Client: The target is a DUF2255 family protein from a Gammaproteobacteria bacterium: MGGRAGGARRGTVSRVPDDWGFSDAVDTVQLETGADAYSVNVWGVAVGPHFYVASSRGGGSRWAQHIVQTPVVRLRIDDAVYPLRASRVEDEAELATVTAAYVRKYEVEQGENFVTTAWVFRLDAREGS

The starting minibinder is: MSEALKKAKEALKNFLKDPTRKNFKILVKNLRIYMKSEGISVSEFIEKKMGSISFFEFMKYIDEIIELLKKEGGNEELVSILEEIKENVD

The two are predicted to dock like this:
């Protein structure tokens, strides 16, 4: 049994990968946010070395508000759990690239409304972990 | 209860339990059929998109759908499941 350094709530804590390409075959992942381990089923995309999730209702989702308050998250893909930190993507070019990835993976209608209404978060390995 | 309602409930429950692209498409199809059978109409813009609505668009308009179902009465279980989708899927 591995250690329990804060990551034992769901599945086996895994080393954060250098790329998330394996996730392309997984439609639905789980994101744990907030102090009480609130968990949602989300869709997400791999772009370059990063994984992204999006709140389709922007700040209207509970999980997005949790990230505003504390950006520490856990991402579950199948049985693996990855301790990550979320940051909101505001760079126009990065948003466009992520939007295109969602369109390719999920057949989401690409358009200005997705970019302007959704909050897109990039998930990265935590510093000093 | 009507067959359309039964299928819509089943599709919503299946999507909540297992929110895949496939289960999403089944959800939209059966919810649309039920709402049309009951004369429940969303805005003309959303009606035009219902045959090809993405999950992002569905979530964008989910509150309108919920409010229309509430006005009809007798849709309490559908509303409850849609509220759970709002809370647990994105």
């Amino acid at each position: 049994m591995g250690g329990r350094a804060g990551g034992a709530r769901r599945g086996t804590v895994s080393r954060v990968p250098d790329d998330w390409g394996f996730s392309d075959a997984v439609d639905t992942v789980q994101l744990e946010t907030g102090a009480d381990a609130y968990s949602v089923n989300v869709w997400g995309v791999a772009v370059g070395p990063h994984f992204y999730v999006a709140s389709s209702r922007g700040g209207g989702s509970r999980w997005a508000q949790h990230i505003v308050q504390t950006p520490v998250v856990r991402l579950r893909i199948d049985d693996a759990v990855y301790p990550l930190r979320a940051s909101r993507v505001e760079d126009e070019a990065e948003l466009a690239t992520v939007t295109a990835a969602y369109v390719r993976k999920y057949e989401v209608e690409q358009g200005e409304n997705f970019v302007t209404t959704a909050w897109v978060f990039r998930l990265d390995a935590r510093e000093g972990s | 209860m009507s067959e359309a309602l039964k299928k819509a409930k089943e599709a919503l429950k299946n999507f909540l339990k297992d929110p895949t692209r496939k289960n999403f498409k089944i959800l939209v199809k059966n919810l649309r059929i039920y709402m049309k059978s009951e004369g429940i109409s969303v805005s003309e813009f959303i009606e035009k998109k219902m045959g090809s609505i993405s999950f992002f668009e569905f979530m964008k308009y989910i509150d309108e759908i919920i409010e229309l179902l509430k006005k009809e009465g007798g849709n309490e279980e559908l509303v409850s499941i849609l509220e759970e989708i709002k809370e647990n899927v994105d």

Consultant: Every structure and binding outcome here is a computed prediction, with nothing measured.

Client: What would you expect from Val28Gln+Met35Phe in the binder?

Consultant: Much stronger binding is expected; this becomes the template. Binder Thr20 now meets target Asp27, and binder Phe56 meets target Gln110. Neither mutated helix 2 position holds a steady target contact before or after, so the benefit may be indirect.

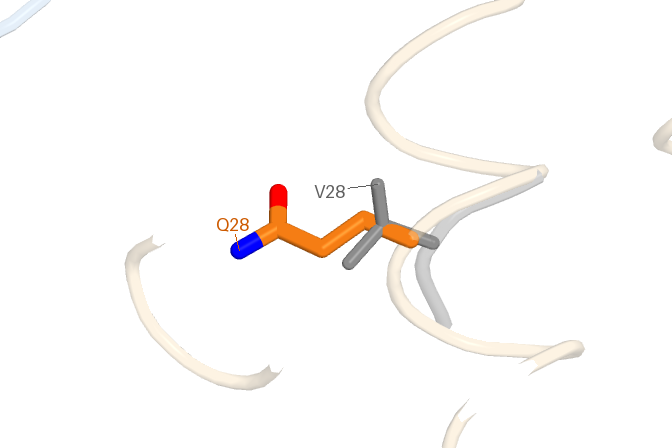
Val28Gln, with no target residue near enough to draw; close-ups show old side chains gray, new ones orange and target residues blue. Here and below, any dashes link polar atoms that lie close in one sampled model; the discussion ignores those that don't recur across predictions.

Client: Is Ser54Asn+Leu78Ile worse than the template?

Consultant: No, they're predicted to be comparable, so the template stays. Binder loop position 54 loses its hydrogen bond to the backbone of target Glu109, and position 78 remains off the interface. A new salt bridge, binder Asp63 to target Arg57, may compensate.

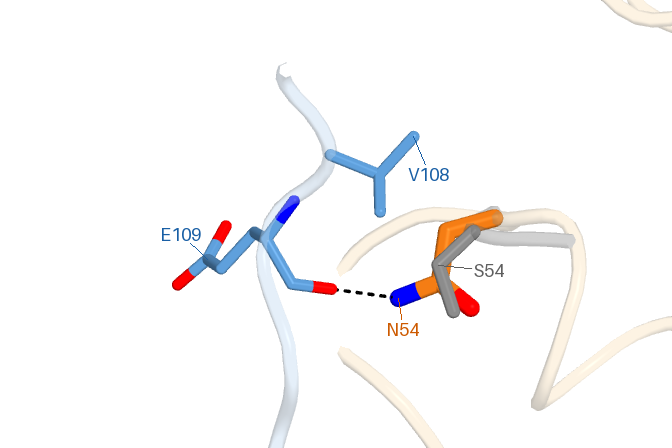
Ser54Asn beside target Val108 and Glu109.

Client: What might Phe55Leu+Met59Glu+Lys86Glu do to binding?

Consultant: It's predicted to weaken it greatly, leaving no reliable complex. In the template, binder Phe55 rests against target Trp43, Met59 grazes target Ser56 and Arg57, and Lys86 hydrogen-bonds to Arg57's backbone. Glutamate might seem a better neighbor for arginine, but any such benefit fails to rescue this combination.

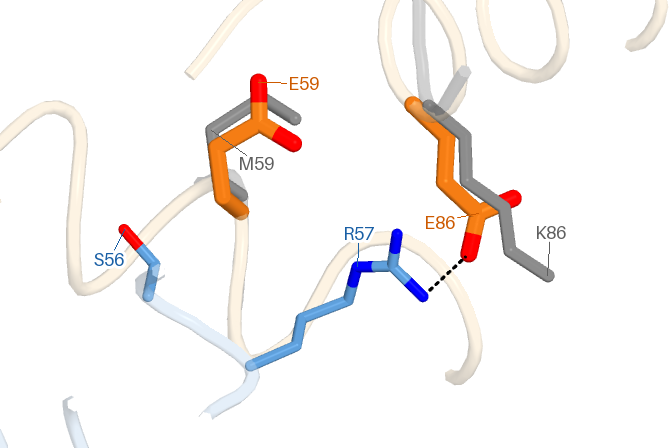
Lys86Glu and Met59Glu near target Ser56 and Arg57.

Client: Does binding go down after Ser54Arg+Asn88Trp+Asp90Thr?

Consultant: Yes, sharply in the prediction, leaving no trustworthy placement. In the template, binder Asn88 and Asp90 pair backbones with target strand residue Asn41, and Asp90 also hydrogen-bonds to target Ser56 and Trp63. Bulky tryptophan and shorter threonine may spoil that fit, though Arg54 could contribute.

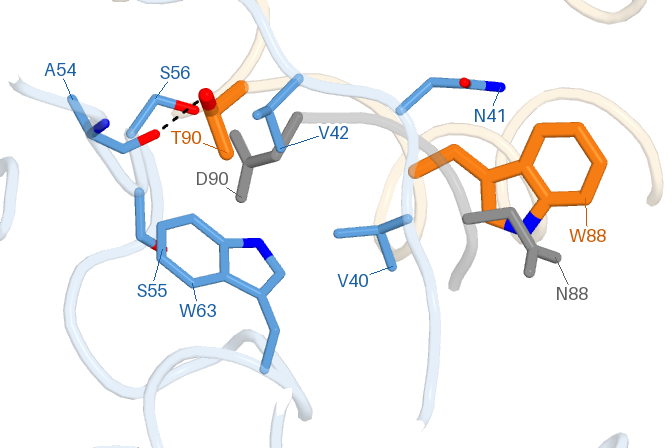
Asp90Thr and Asn88Trp near target Asn41, Ser56 and Trp63.

Client: What should I expect from Leu5Glu+Lys17Asp+Glu57Ala?

Consultant: Stronger binding is predicted, making this the template. Binder position 17, in helix 1, shifts from brushing target Asn41 to brushing Met1, while positions 5 and 57 stay off the interface. Binder Phe56 gains target Val108, and binder Asp63 bridges to target Arg57. Which mutation helps is unclear.

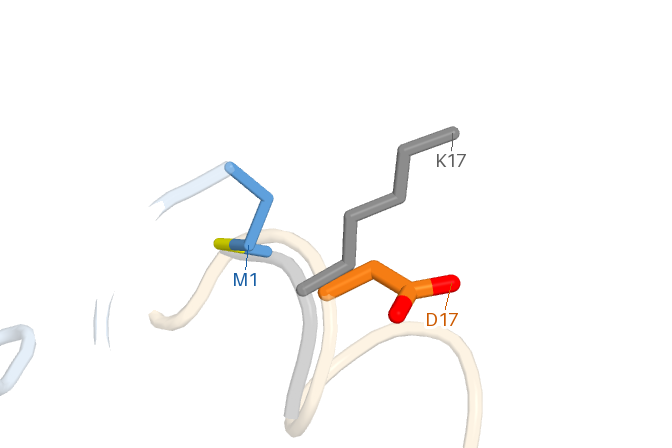
Lys17Asp near target Met1.

Client: Does Ser54Asn+Phe55His bind worse than this template?

Consultant: Yes, far worse by prediction. Binder Asn54 reaches target Trp43 and Val108, and His55 still touches Trp43, but binder Thr20 and Arg21 lose contacts with target Asp27. Since Asn54 was tolerated earlier, I suspect histidine, a smaller, more polar partner for tryptophan than phenylalanine.

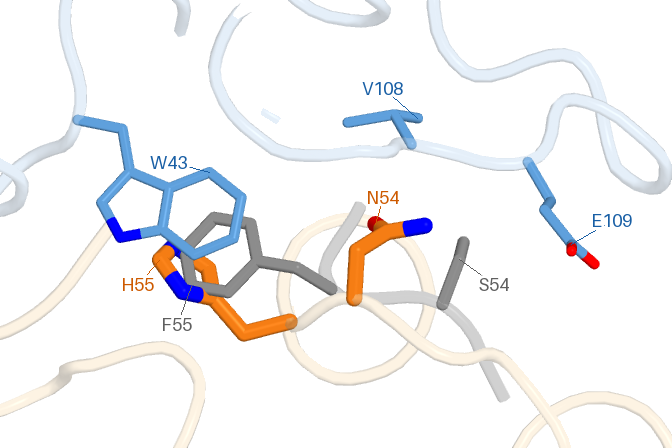
Phe55His and Ser54Asn beside target Trp43, Val108 and Glu109.

Client: How would Arg21Lys+Phe55His+Lys60Ala affect binding?

Consultant: It's expected to weaken it. Binder Arg21, in helix 2, salt-bridges target Asp27 and hydrogen-bonds to target Lys105's backbone; lysine here only skims target Trp43 and Tyr106. Binder Ala60 has less contact with target Thr117, while His55 remains against Trp43. Any of these could matter.

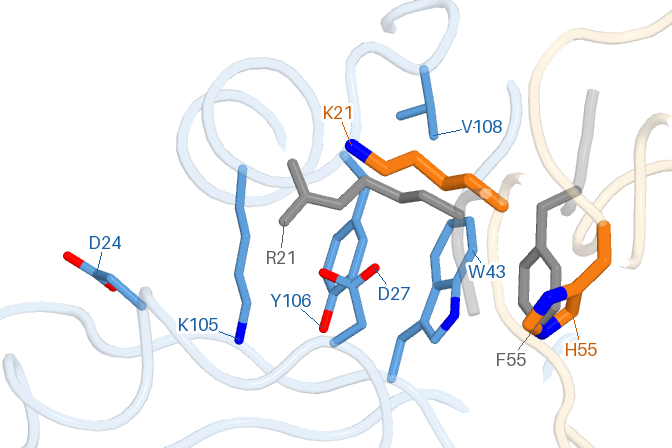
Arg21Lys and Phe55His near target Asp27, Trp43 and Tyr106.

Client: With Phe55His+Glu84Asp, does binding fall?

Consultant: Yes, the predicted fall is large. Binder position 84 loses a faint contact with target Arg4. His55 keeps target Trp43, but binder Phe56 loses target Val108 and binder Asp63 its salt bridge. Histidine may unsettle helix 4, which carries these residues.

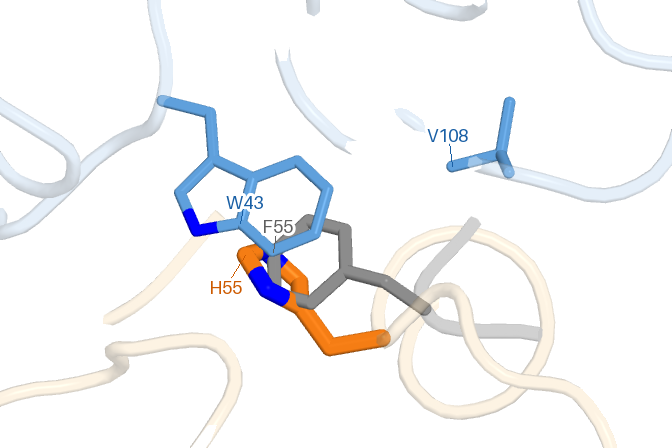
Phe55His beside target Trp43 and Val108.

Client: What do you anticipate for Pro19Leu+Phe55Ile+Tyr61Asn?

Consultant: Much weaker binding is predicted, with no dependable complex. Binder Pro19 nestles against target Thr28 and Asn41, its backbone hydrogen-bonding to Thr28 and Trp43. Leucine may loosen that loop, while Ile55 removes an aromatic partner for Trp43. Binder Tyr61 has no steady target contact to lose.

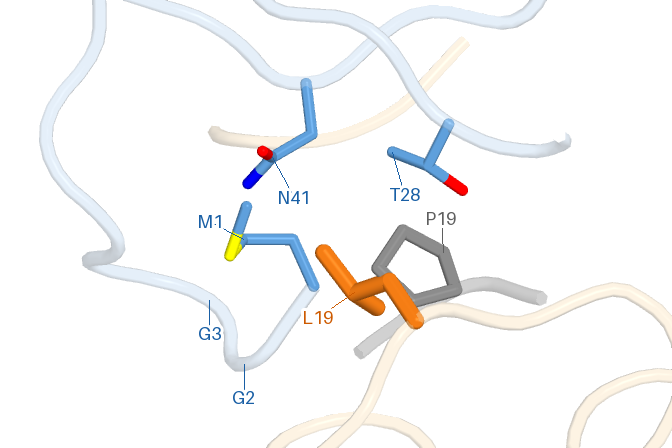
Pro19Leu near target Thr28 and Asn41.

Client: Is Leu16Gln+Arg21Asp+Asp90Gln a poorer binder?

Consultant: Yes, it's predicted to be far poorer, without a convincing bound arrangement. Binder Asp21 would put negative charge beside target Asp27, and Gln90 may not reproduce aspartate's hydrogen bonds. Binder Leu16 only brushes the target, so it seems a lesser suspect.

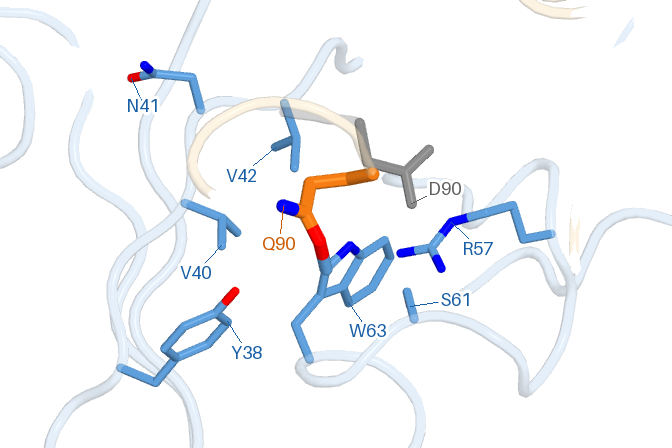
Asp90Gln near target Asn41, Arg57 and Trp63.

Client: What would Phe56Leu+Lys60Phe+Glu84Lys do?

Consultant: It's expected to weaken binding a great deal. Binder Phe56 sits against target Tyr102, Val108 and Phe114; leucine keeps only Phe114, apparently underfilling this hydrophobic patch. Binder Phe60 retains target Thr117, while position 84, now positive, loses its slight contact with target Arg4.

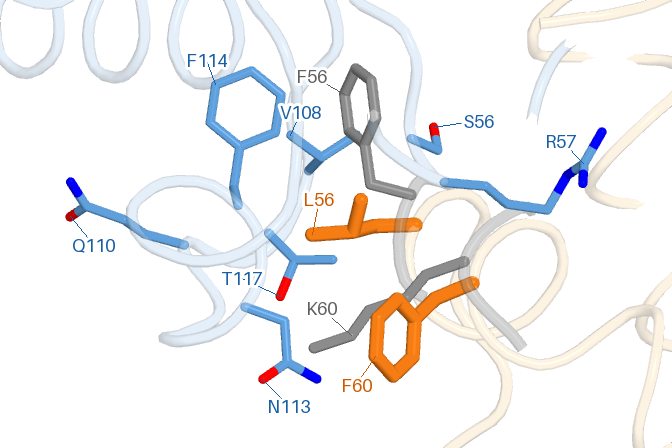
Lys60Phe and Phe56Leu near target Val108, Phe114 and Thr117.

Client: Does Asp18Leu+Thr20Val+Phe56Leu lower binding?

Consultant: Yes, steeply, according to the prediction. Binder position 18 stays off the interface and Val20 preserves contact with target Asp27. Leu56 again loses target Tyr102 and Val108, reinforcing the inference that this patch prefers phenylalanine.

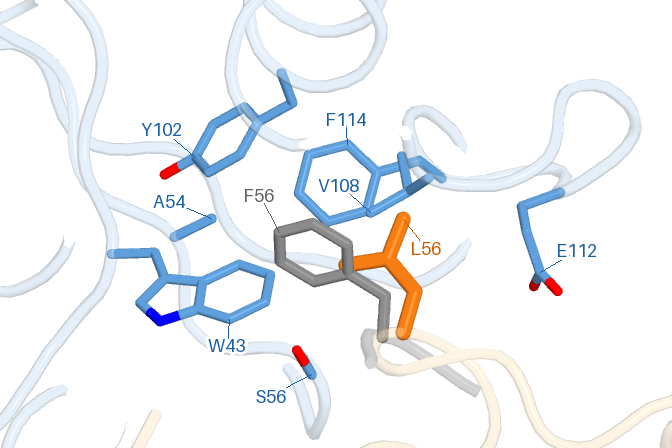
Phe56Leu near target Tyr102, Val108 and Phe114.

Client: And what would you expect of Arg21Lys+Lys60Ala+Glu84Asp?

Consultant: Stronger binding is expected; this is the new template. Binder Lys21 keeps the backbone hydrogen bond to target Asp27 but moves its salt bridge to target Glu107. Binder Asp84 bridges to target Arg4, which binder Leu16 now also contacts, while Ala60 gives up target Thr117. All these mutations appeared earlier in His55 mutants predicted to be weaker, which points to histidine as the liability there.

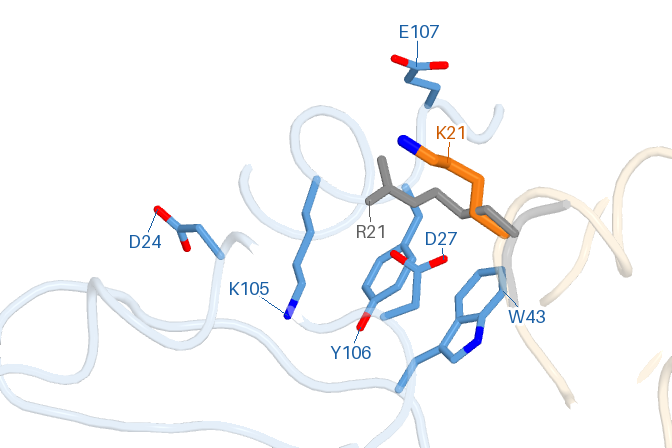
Arg21Lys near target Asp27, Tyr106 and Glu107.

Client: Is Ala4Pro+Ile53Leu+Phe55His worse than that?

Consultant: Yes, it's predicted to be worse. Binder Leu53 gains target Glu109 and His55 stays against target Trp43, but binder Phe24 loses Trp43, and binder Leu16 and Thr20 lose their contacts too. Binder Pro4, off the interface, might also disturb helix 1.

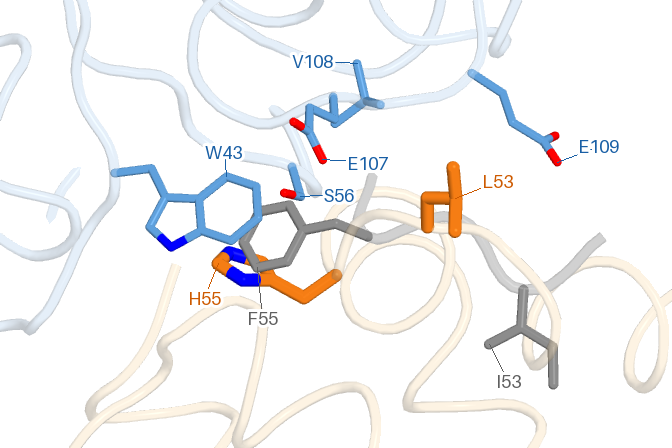
Phe55His and Ile53Leu near target Trp43 and Glu109.

Client: What effect would Val42Leu+Ser54Asn+Phe55His have?

Consultant: Weaker binding is predicted. Binder Asn54 gains target Val108 and a hydrogen bond to Glu112, while position 42 remains off the interface. His55 still meets target Trp43, yet binder Phe24 again loses it and Lys21 loses its salt bridge. Histidine seems to keep its own contact at its neighbors' expense.

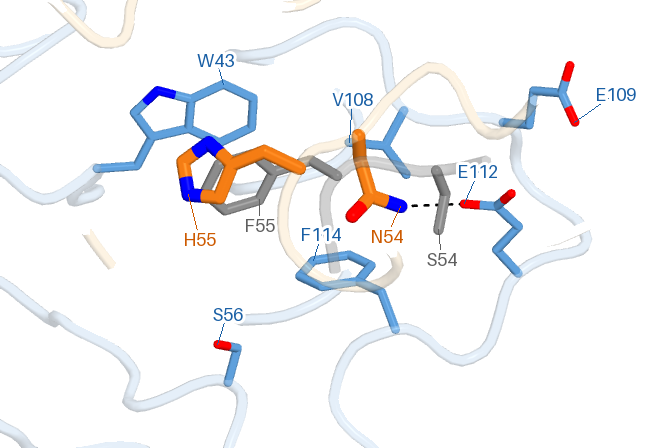
Ser54Asn and Phe55His near target Trp43, Val108 and Glu112.

Client: After Leu16Ala+Phe55Ala+Phe56His, does binding drop?

Consultant: Yes, it's predicted to drop. Binder Ala16 loses target Arg4, and Ala55 offers target Trp43 only a methyl group. Binder His56 trades target Tyr102 and Val108 for Gln110 and a hydrogen bond to Ser56. The contacts don't explain why this costs less than some milder-looking changes.

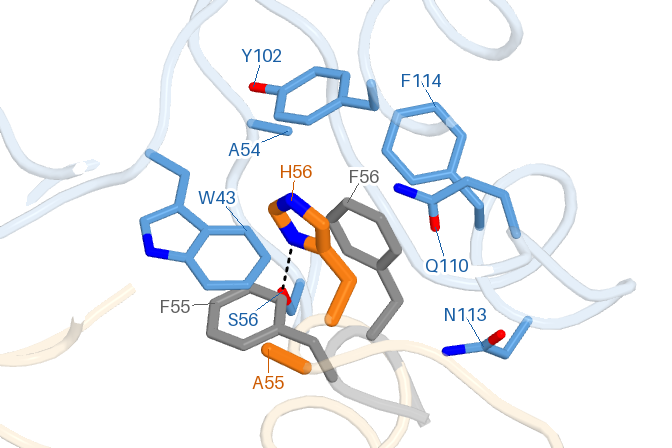
Phe56His and Phe55Ala near target Trp43, Ser56 and Phe114.

Client: Which design comes out best overall?

Consultant: The template carrying Leu5Glu+Lys17Asp+Arg21Lys+Val28Gln+Met35Phe+Glu57Ala+Lys60Ala+Glu84Asp, predicted to bind far better than the start, with a confidently modelled interface: MSEAEKKAKEALKNFLDDPTKKNFKILQKNLRIYFKSEGISVSEFIEKKMGSISFFAFMAYIDEIIELLKKEGGNEELVSILEDIKENVD

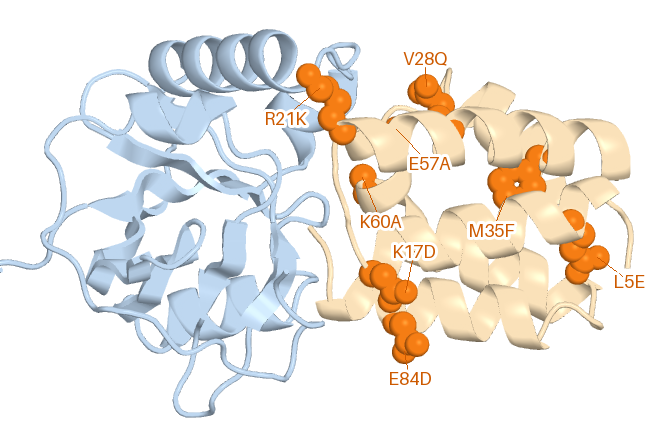
The final complex, target pale blue and binder pale orange, with side chains that differ from the start as orange spheres.

Client: So what does this target want from a binder?

Consultant: The predictions favor aromatic packing at its hydrophobic sites: binder Phe55 and Phe24 against target Trp43, and Phe56 against target Tyr102, Val108 and Phe114. They favor keeping binder Pro19 beside target Thr28, and Asn88 and Asp90 along target Asn41, with Asp90 hydrogen-bonding to target Ser56 and Trp63.

Around these, they favor complementary charges: a positive residue at binder position 21 near target Asp27 and Glu107, and acidic residues at binder positions 63, 84 and 87 facing target Arg57, Arg4 and Arg62.

Every mutant that replaces binder Phe55, Phe56, Pro19 or Asp90 is predicted to bind worse, although none changes that position alone. The most consistent things to avoid are histidine at 55 and leucine at 56.